# Substitutions at the interface of a nanobody and a Toprim domain-containing protein

## The starting interface

The starting design was a 119-residue nanobody (VHH) modelled against a Toprim domain-containing protein from Bacillaceae. Every structure and binding outcome here was a prediction from a modelled interface, not a measurement.

Target sequence: MEVESLPQVLIVEGKQDRKKIEKVLANKEEIICTYGTLSAFALDELIDEYMLFDRDVFIFTDTDDPGKKLRKLLNQELSHAENLFIDPKYRQVEDTPEYVLASILQSANFNVKIDYLKGSERDARN

Starting nanobody: QVQLVESGGGLVQAGGSLRLSCAASGIISSLIAMGWYRQAPGKERELVAGIILVSDVGYYADSVKGRFTISRDNAKNTVYLQMNSLKPEDTAVYYCAAKARGAPGFNYWGQGTQVTVSS

Folding the sequences together gives this model.
Amino acid sequence: MEVESLPQVLIVEGKQDRKKIEKVLANKEEIICTYGTLSAFALDELIDEYMLFDRDVFIFTDTDDPGKKLRKLLNQELSHAENLFIDPKYRQVEDTPEYVLASILQSANFNVKIDYLKGSERDARN
Amino acid sequence: QVQLVESGGGLVQAGGSLRLSCAASGIISSLIAMGWYRQAPGKERELVAGIILVSDVGYYADSVKGRFTISRDNAKNTVYLQMNSLKPEDTAVYYCAAKARGAPGFNYWGQGTQVTVSS
């Protein structure tokens, strides 16, 4: 019997980012919202409480200045984390079209809903 | 100090169900995870399921995924393991375990409860 690793986890800035990603994902994934700037102490608490050193961590923050600062802080403490980026033209994850988010997430080996992988014209219905 | 008390073990026919409970008492605010391990005779103790207390995220050994569900009671620090579709291979002593903030791993253990699944 193989030893199971802890489930992977995504880190995003806000509730709307999480909501957008959850819409695209086929499987339920844990997504941590930081809700803004973290102090070093707050980050240490987050790492311990969520057991982040023992998990595959994916950092998916915005490309604006607050998002870049948060990403730098997270990478300093979580050197094993993988980084996911949106095209800067969208600025925020919540403003990124679902089919673009699906492509990014699929490239990182997340299971995404098939409806968001092709047929970009279907995004206009929502 | 944290004390863990298991209950709910017993004898059940293959295909049946059991629910294990683990009540935590003491300085429980220090706990960040709880879970269940099992040990069959002649085998090493193995993880069955765990739960991250801040988020209620459960995680499972591959051998029990889809059959077992870990959950907890928000009003008390009690963790449950719902075991469905039990197989003879699930026969073991089941131990509740907990991890305190800052500990390198699970550092609190219960005394164990026997689960026996007959053919």
């Amino acid at each position: 019997m193989e030893v199971e690793s802890l489930p992977q986890v995504l880190i995003v800035e806000g509730k709307q980012d999480r909501k957008k990603i959850e819409k695209v994902l086929a499987n339920k994934e844990e997504i941590i919202c930081t809700y803004g700037t973290l102090s070093a102490f707050a980050l240490d608490e987050l790492i311990d409480e969520y057991m982040l050193f023992d998990r595959d961590v994916f950092i998916f923050t915005d490309t604006d200045d607050p998002g870049k600062k948060l990403r730098k802080l997270l990478n300093q403490e979580l050197s094993h984390a993988e980084n996911l980026f949106i095209d800067p033209k969208y600025r925020q994850v919540e403003d990124t079209p679902e089919y673009v988010l699906a492509s990014i997430l699929q490239s990182a080996n997340f299971n995404v809903k098939i409806d968001y992988l092709k047929g970009s014209e279907r995004d206009a219905r929502n | 100090q944290v004390q863990l008390v298991e209950s709910g073990g017993g004898l059940v026919q293959a295909g049946g169900s059991l629910r294990l409970s683990c009540a935590a008492s003491g300085i429980i605010s220090s706990l960040i995870a709880m879970g269940w391990y099992r040990q069959a005779p002649g085998k090493e103790r193995e993880l069955v399921a765990g739960i991250i207390l801040v988020s209620d995220v459960g995680y499972y050994a591959d051998s029990v995924k889809g059959r077992f569900t870990i959950s907890r009671d928000n009003a008390k620090n009690t963790v449950y393991l719902q075991m469905n579709s039990l197989k003879p291979e699930d026969t073991a002593v089941y131990y509740c375990a907990a991890k305190a903030r800052g500990a390198p791993g699970f550092n609190y253990w219960g005394q164990g409860t026997q689960v026996t699944v007959s053919s």

Residues are numbered sequentially along each chain, not by an antibody scheme. In CDR2 of the binder, S55 hydrogen-bonded to target loop residue E30, and V57 lay against the same glutamate. Binder Y59 rested on L6 and P7 near the target's N terminus, while V54 met E49 and Y50 in an acidic target helix.

In CDR1, I32 lay against target D48 and E49. In CDR3, K99 contacted target M51, R101 formed a salt bridge with E49, and G102 made a backbone hydrogen bond to D48. Framework residue E46 touched target M1. Each mutant was made from, and compared with, the best design at that point, termed the parent.

## CDR3 and the acidic helix

Carrying K to Q at position 99 and G to H at position 102, the binder was predicted to be essentially unchanged in binding. Q99 only grazed target M51, whereas H102 kept the backbone hydrogen bond to target D48 and added packing against it. The loss and gain may have offset each other. The parent was retained.

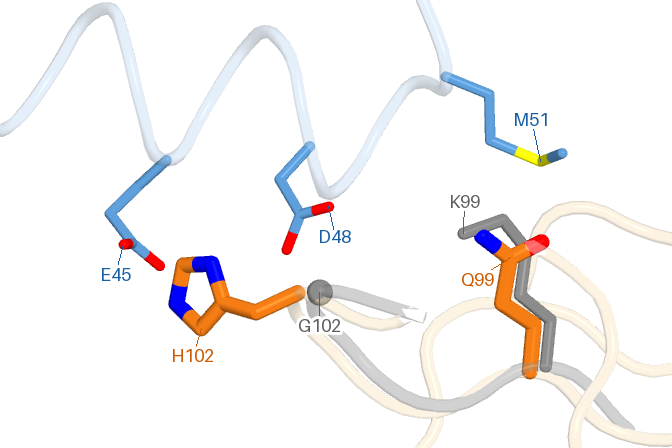
K to Q at position 99 and G to H at position 102, with old side chains in gray, new ones in orange and target E45, D48 and M51 in blue. Each close-up shows one of several predicted models, with close polar atoms joined by dashes; the text counts only contacts that most of the models share.

## CDR2 and the adjoining CDR1 contact

The mutant with S to A at position 55 seemed, in the model, to bind far less strongly than the parent. Alanine lacks the hydroxyl that bonded to target E30, suggesting that this bond mattered, although the mutant could not be placed reliably on the target. S55 was kept.

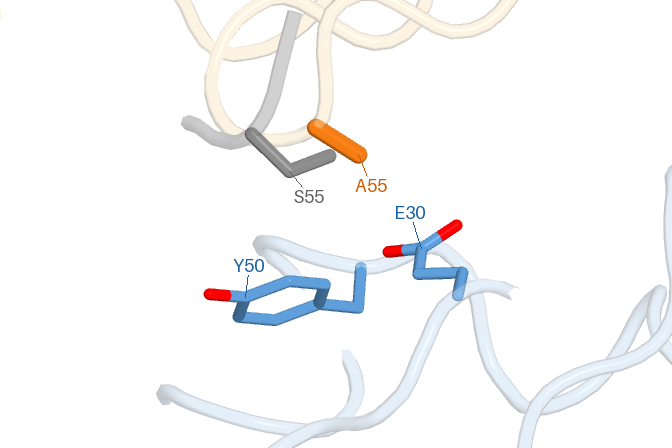
S to A at position 55, with target E30 and Y50.

The main finding for G to L at position 58 was that it greatly weakened the predicted interaction. The glycine had only brushed target P7, and the mutant's pose was uncertain, so contacts did not explain the loss. The loop may need the small size or backbone freedom of glycine, which was retained.

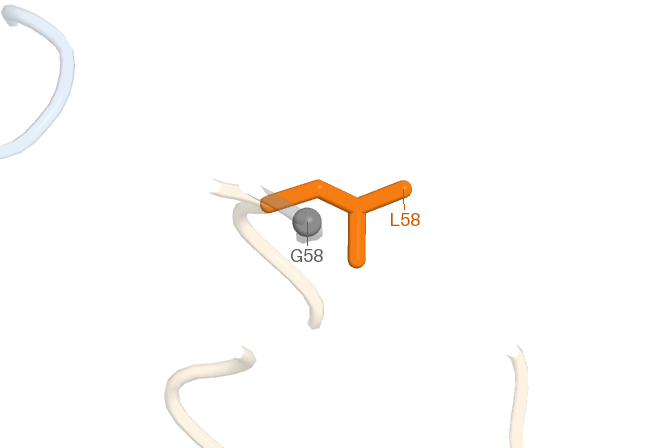
G to L at position 58, laid onto the parent's pose, with no target residue near enough to be drawn.

Our calculations indicated that Y to M at position 59 strongly disfavored complex formation. The tyrosine had covered target L6 and P7, and a flexible methionine may be a poor replacement for its broad ring. No dependable pose emerged to check this, and the mutant was dropped.

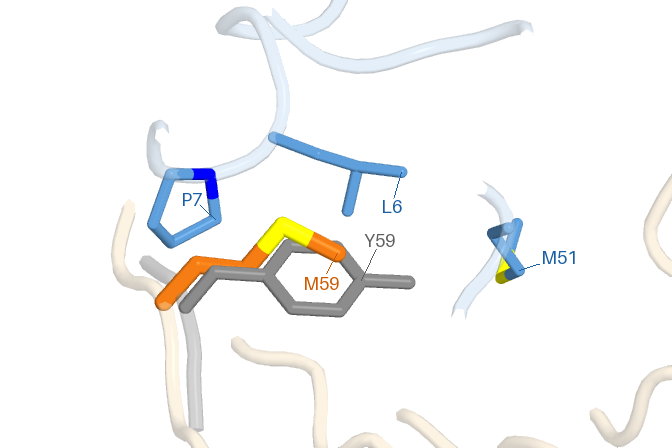
Y to M at position 59, with target L6, P7 and M51.

Given V to W at position 54 and Y to M at position 59, the mutant was expected to fall far short of the parent in binding. Tryptophan might crowd target E49 and Y50 where valine had fitted, but the geometry was unresolved. Because M59 alone had been very damaging, the effect of W54 could not be judged. Neither was kept.

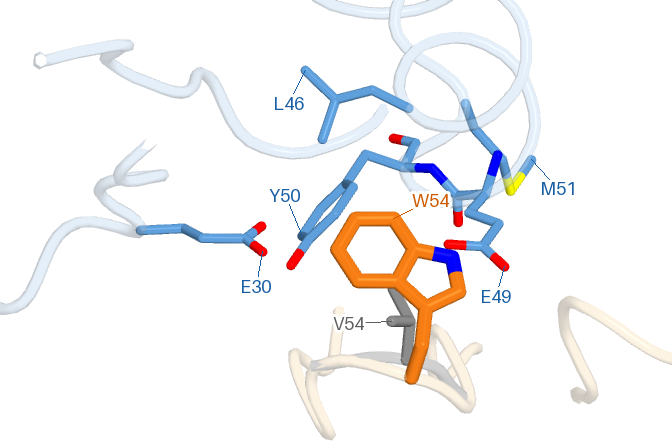
V to W at position 54, laid onto the parent's pose, with target E30, L46, E49, Y50 and M51.

With I to R at position 32 and Y to M at position 59, the binder was impaired in predicted binding. Arginine could in principle pair with target D48 and E49, which the isoleucine had contacted, and the loss was milder than with M59 alone. However, no trustworthy pose supported such pairing, and the parent stood.

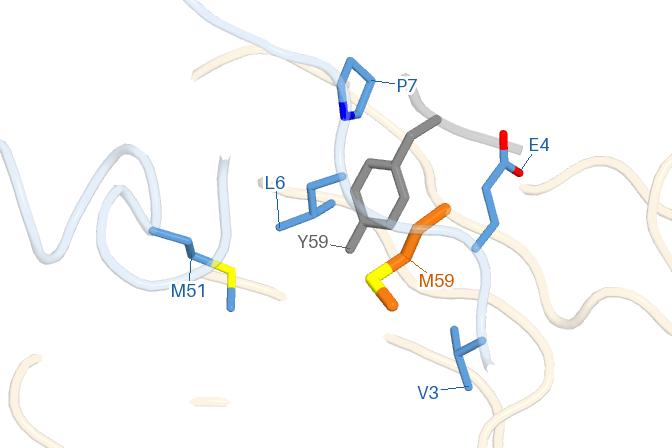
Y to M at position 59 in this double mutant, with target V3, E4, L6, P7 and M51.

The mutant with I to L at position 32 appeared in the calculations to bind less strongly than the parent. Its placement was uncertain, but leucine matches isoleucine in size and differs in branching, so shape may have mattered beside target D48 and E49. I32 was retained.

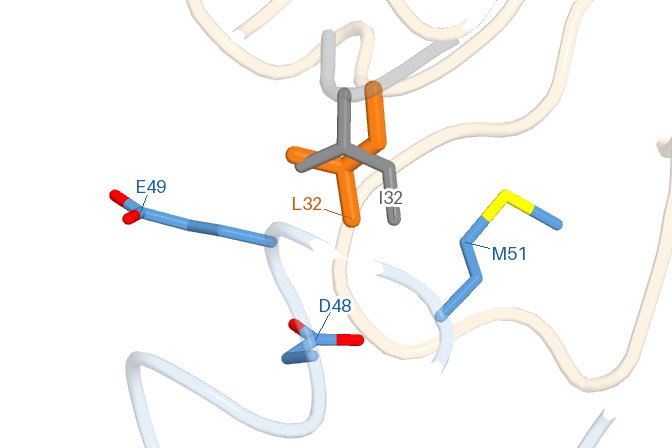
I to L at position 32, with target D48, E49 and M51.

The key point about S to D at position 55 was that it weakened the modelled interaction. It replaced a hydrogen-bond donor to target E30 with a carboxylate likely to repel that residue. Without a reliable structure, this remained an inference. The substitution was discarded.

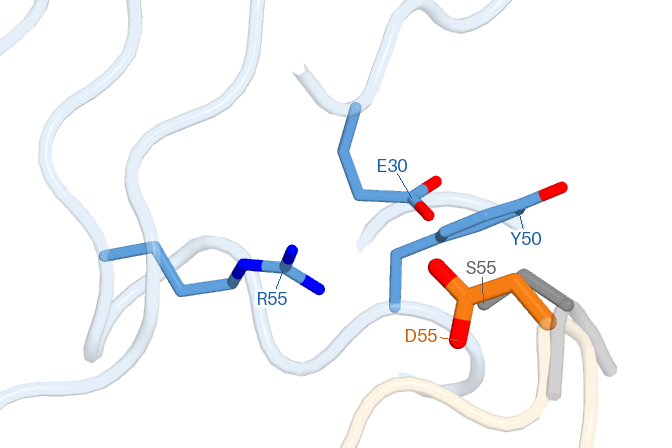
S to D at position 55, with target E30, Y50 and R55.

Calculations indicated that I to T at position 52 with S to N at position 55 strongly disfavored complex formation. Binder I52 had made only glancing contact with target E49, Y50, M51 and R55. Asparagine can donate a hydrogen bond but may be too long to meet target E30 as serine did. The mutant had no well-defined pose and the two effects could not be separated. Neither substitution was carried forward.

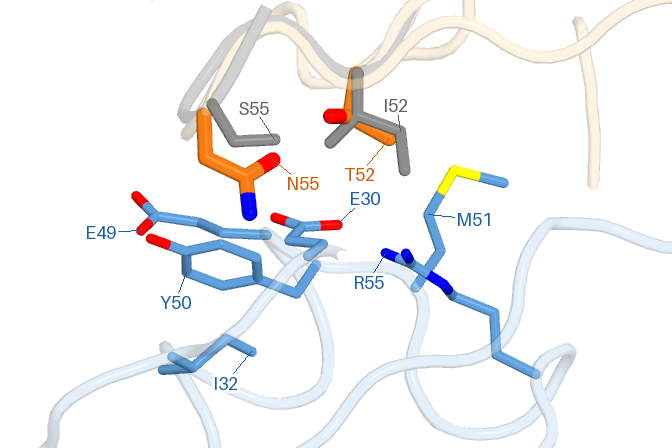
I to T at position 52 and S to N at position 55, laid onto the parent's pose, with target residues including E30, E49, Y50, M51 and R55.

Given V to T at position 57, the mutant was expected to surpass the parent in binding. Valine had merely rested against target E30, whereas threonine hydrogen-bonded to it and contacted target P7. Adding a hydroxyl while keeping the branched shape probably suited this partly polar site. Elsewhere, binder I52 settled against target Y50, M51 and R55, and binder K99 lost its packing with M51. This mutant became the parent.

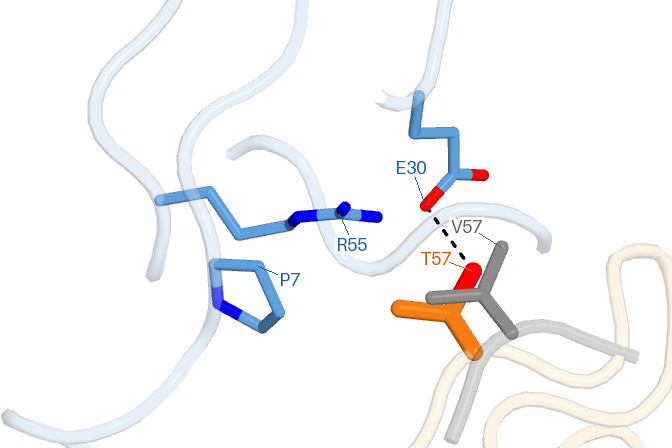
V to T at position 57, with target P7, E30 and R55.

Carrying V to Y at position 54, the binder was predicted to be severely impaired relative to the new parent. Valine had fitted against target E49 and Y50, where an aromatic ring may be too bulky, though the mutant's orientation was not established. V54 was kept.

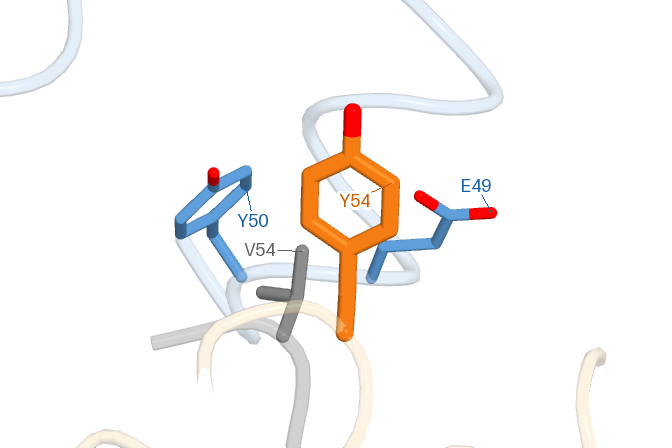
V to Y at position 54, with target E49 and Y50.

## Contacts around target D48, E49 and M51

The mutant with Y to W at position 59 and G to Y at position 102 seemed, by prediction, to bind far more strongly than the parent. Y59 had contacted target L6, while the larger W59 reached both L6 and M51. Y102 preserved the backbone hydrogen bond to target D48 and also lay against that residue. Binder I52 gained contact with target L6, and binder K99 exchanged a salt bridge to D48, present in the parent, for packing with M51.

Fuller coverage of the hydrophobic patch at target L6 and M51 was a plausible cause, but neither substitution was tested alone. Both were carried forward with T57.

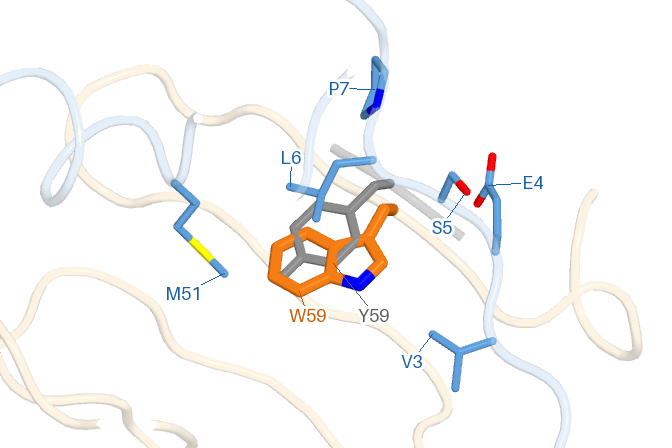
Y to W at position 59, with target V3, E4, S5, L6, P7 and M51.

The central result for I to K at position 32 with K to R at position 99 was a weaker predicted interaction. This came despite salt bridges from K32 to target D48 and E49 and from R99 to target D54, with both side chains contacting M51. The pose shifted: binder I52 and W59 gained target P7 and binder R101 packed against D48, but I52 left target L6 and Y50, and binder S55 also lost Y50. The lost packing may have outweighed the new charge pairs. The parent was retained.

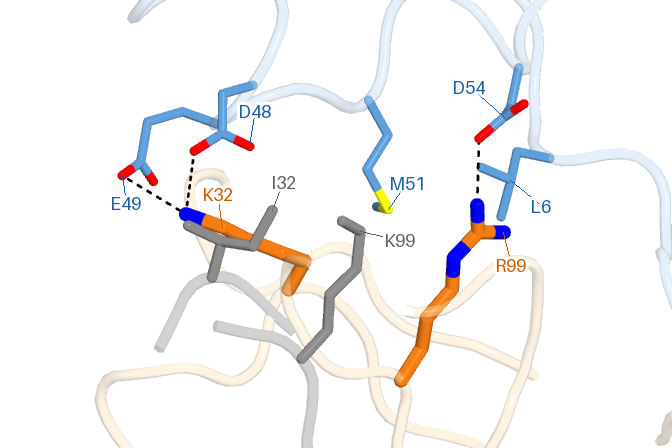
I to K at position 32 and K to R at position 99, with target L6, D48, E49, M51 and D54.

Our calculations indicated that R to K at position 101 with A to S at position 103 was roughly neutral toward complex formation. R101 had formed salt bridges with target D48 and E49, which K101 scarcely reached, and neither residue at position 103 made a lasting target contact. The bridges may have contributed little net stability, as is common at protein surfaces. The parent was kept.

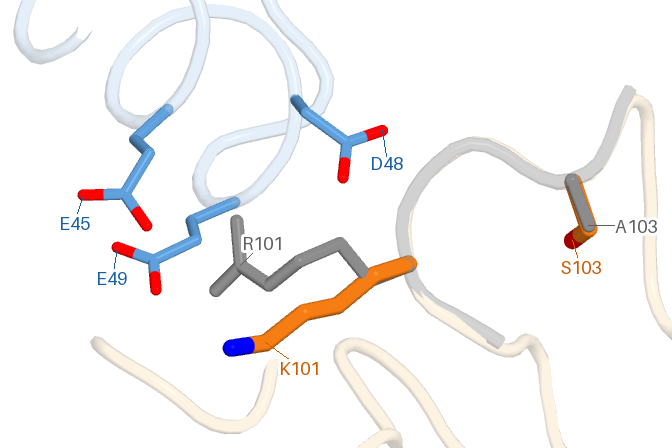
R to K at position 101 and A to S at position 103, with target E45, D48 and E49.

Given I to K at position 32 alone, the mutant was expected to fall short of the parent in binding. K32 again paired with target D48 and E49 and contacted M51, and the pose again shifted. Binder I52 and W59 gained target P7, while I52 lost L6 and both I52 and S55 lost Y50. The lysine was thus sufficient for this rearrangement without R99, and it was not adopted.

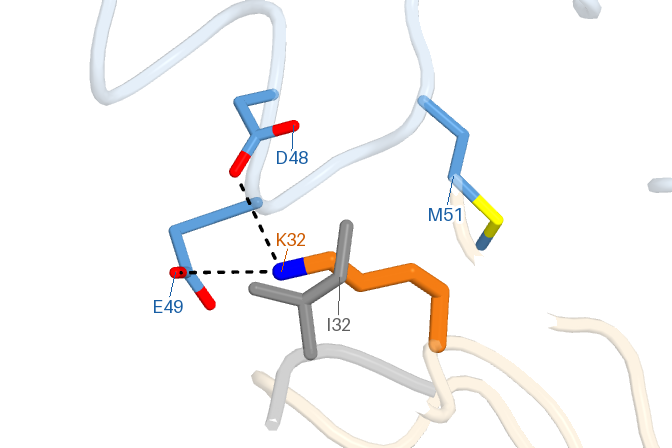
I to K at position 32, with target D48, E49 and M51.

## The interface as a whole

The best design combined V to T at position 57, Y to W at position 59 and G to Y at position 102. It was predicted to bind far better than the starting design, with moderate confidence in the modelled interface. Its framework also met the target's N terminus: binder L47 lay against target V3, while target E4 took a backbone hydrogen bond from binder Y60 and a salt bridge from K65.

Final nanobody: QVQLVESGGGLVQAGGSLRLSCAASGIISSLIAMGWYRQAPGKERELVAGIILVSDTGWYADSVKGRFTISRDNAKNTVYLQMNSLKPEDTAVYYCAAKARYAPGFNYWGQGTQVTVSS

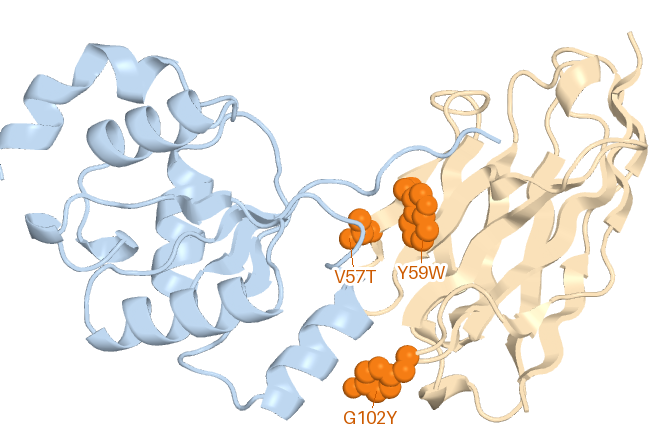
The final complex, with the target in pale blue, the binder in pale orange and the side chains that differ from the start as orange spheres.

The predictions favored a binder anchored through CDR2, with small hydroxyl-bearing residues at positions 55 and 57 bonding to target E30. They favored an aromatic residue at position 59, alongside I52, over target L6 and M51. The best result paired W59 with Y102 against target D48, although their separate contributions were unknown. Valine at position 54, glycine at 58 and isoleucine at 32 were best left in place, whereas positions 99, 101 and 103 tolerated some change in paired substitutions.

The predictions argued against removing the hydroxyl or adding an acid at position 55, adding bulk at 54 or 58, and replacing the ring at 59 with methionine. They also disfavored leucine or lysine at position 32. Even beside an acidic helix, preserving close packing appeared to matter more than adding salt bridges.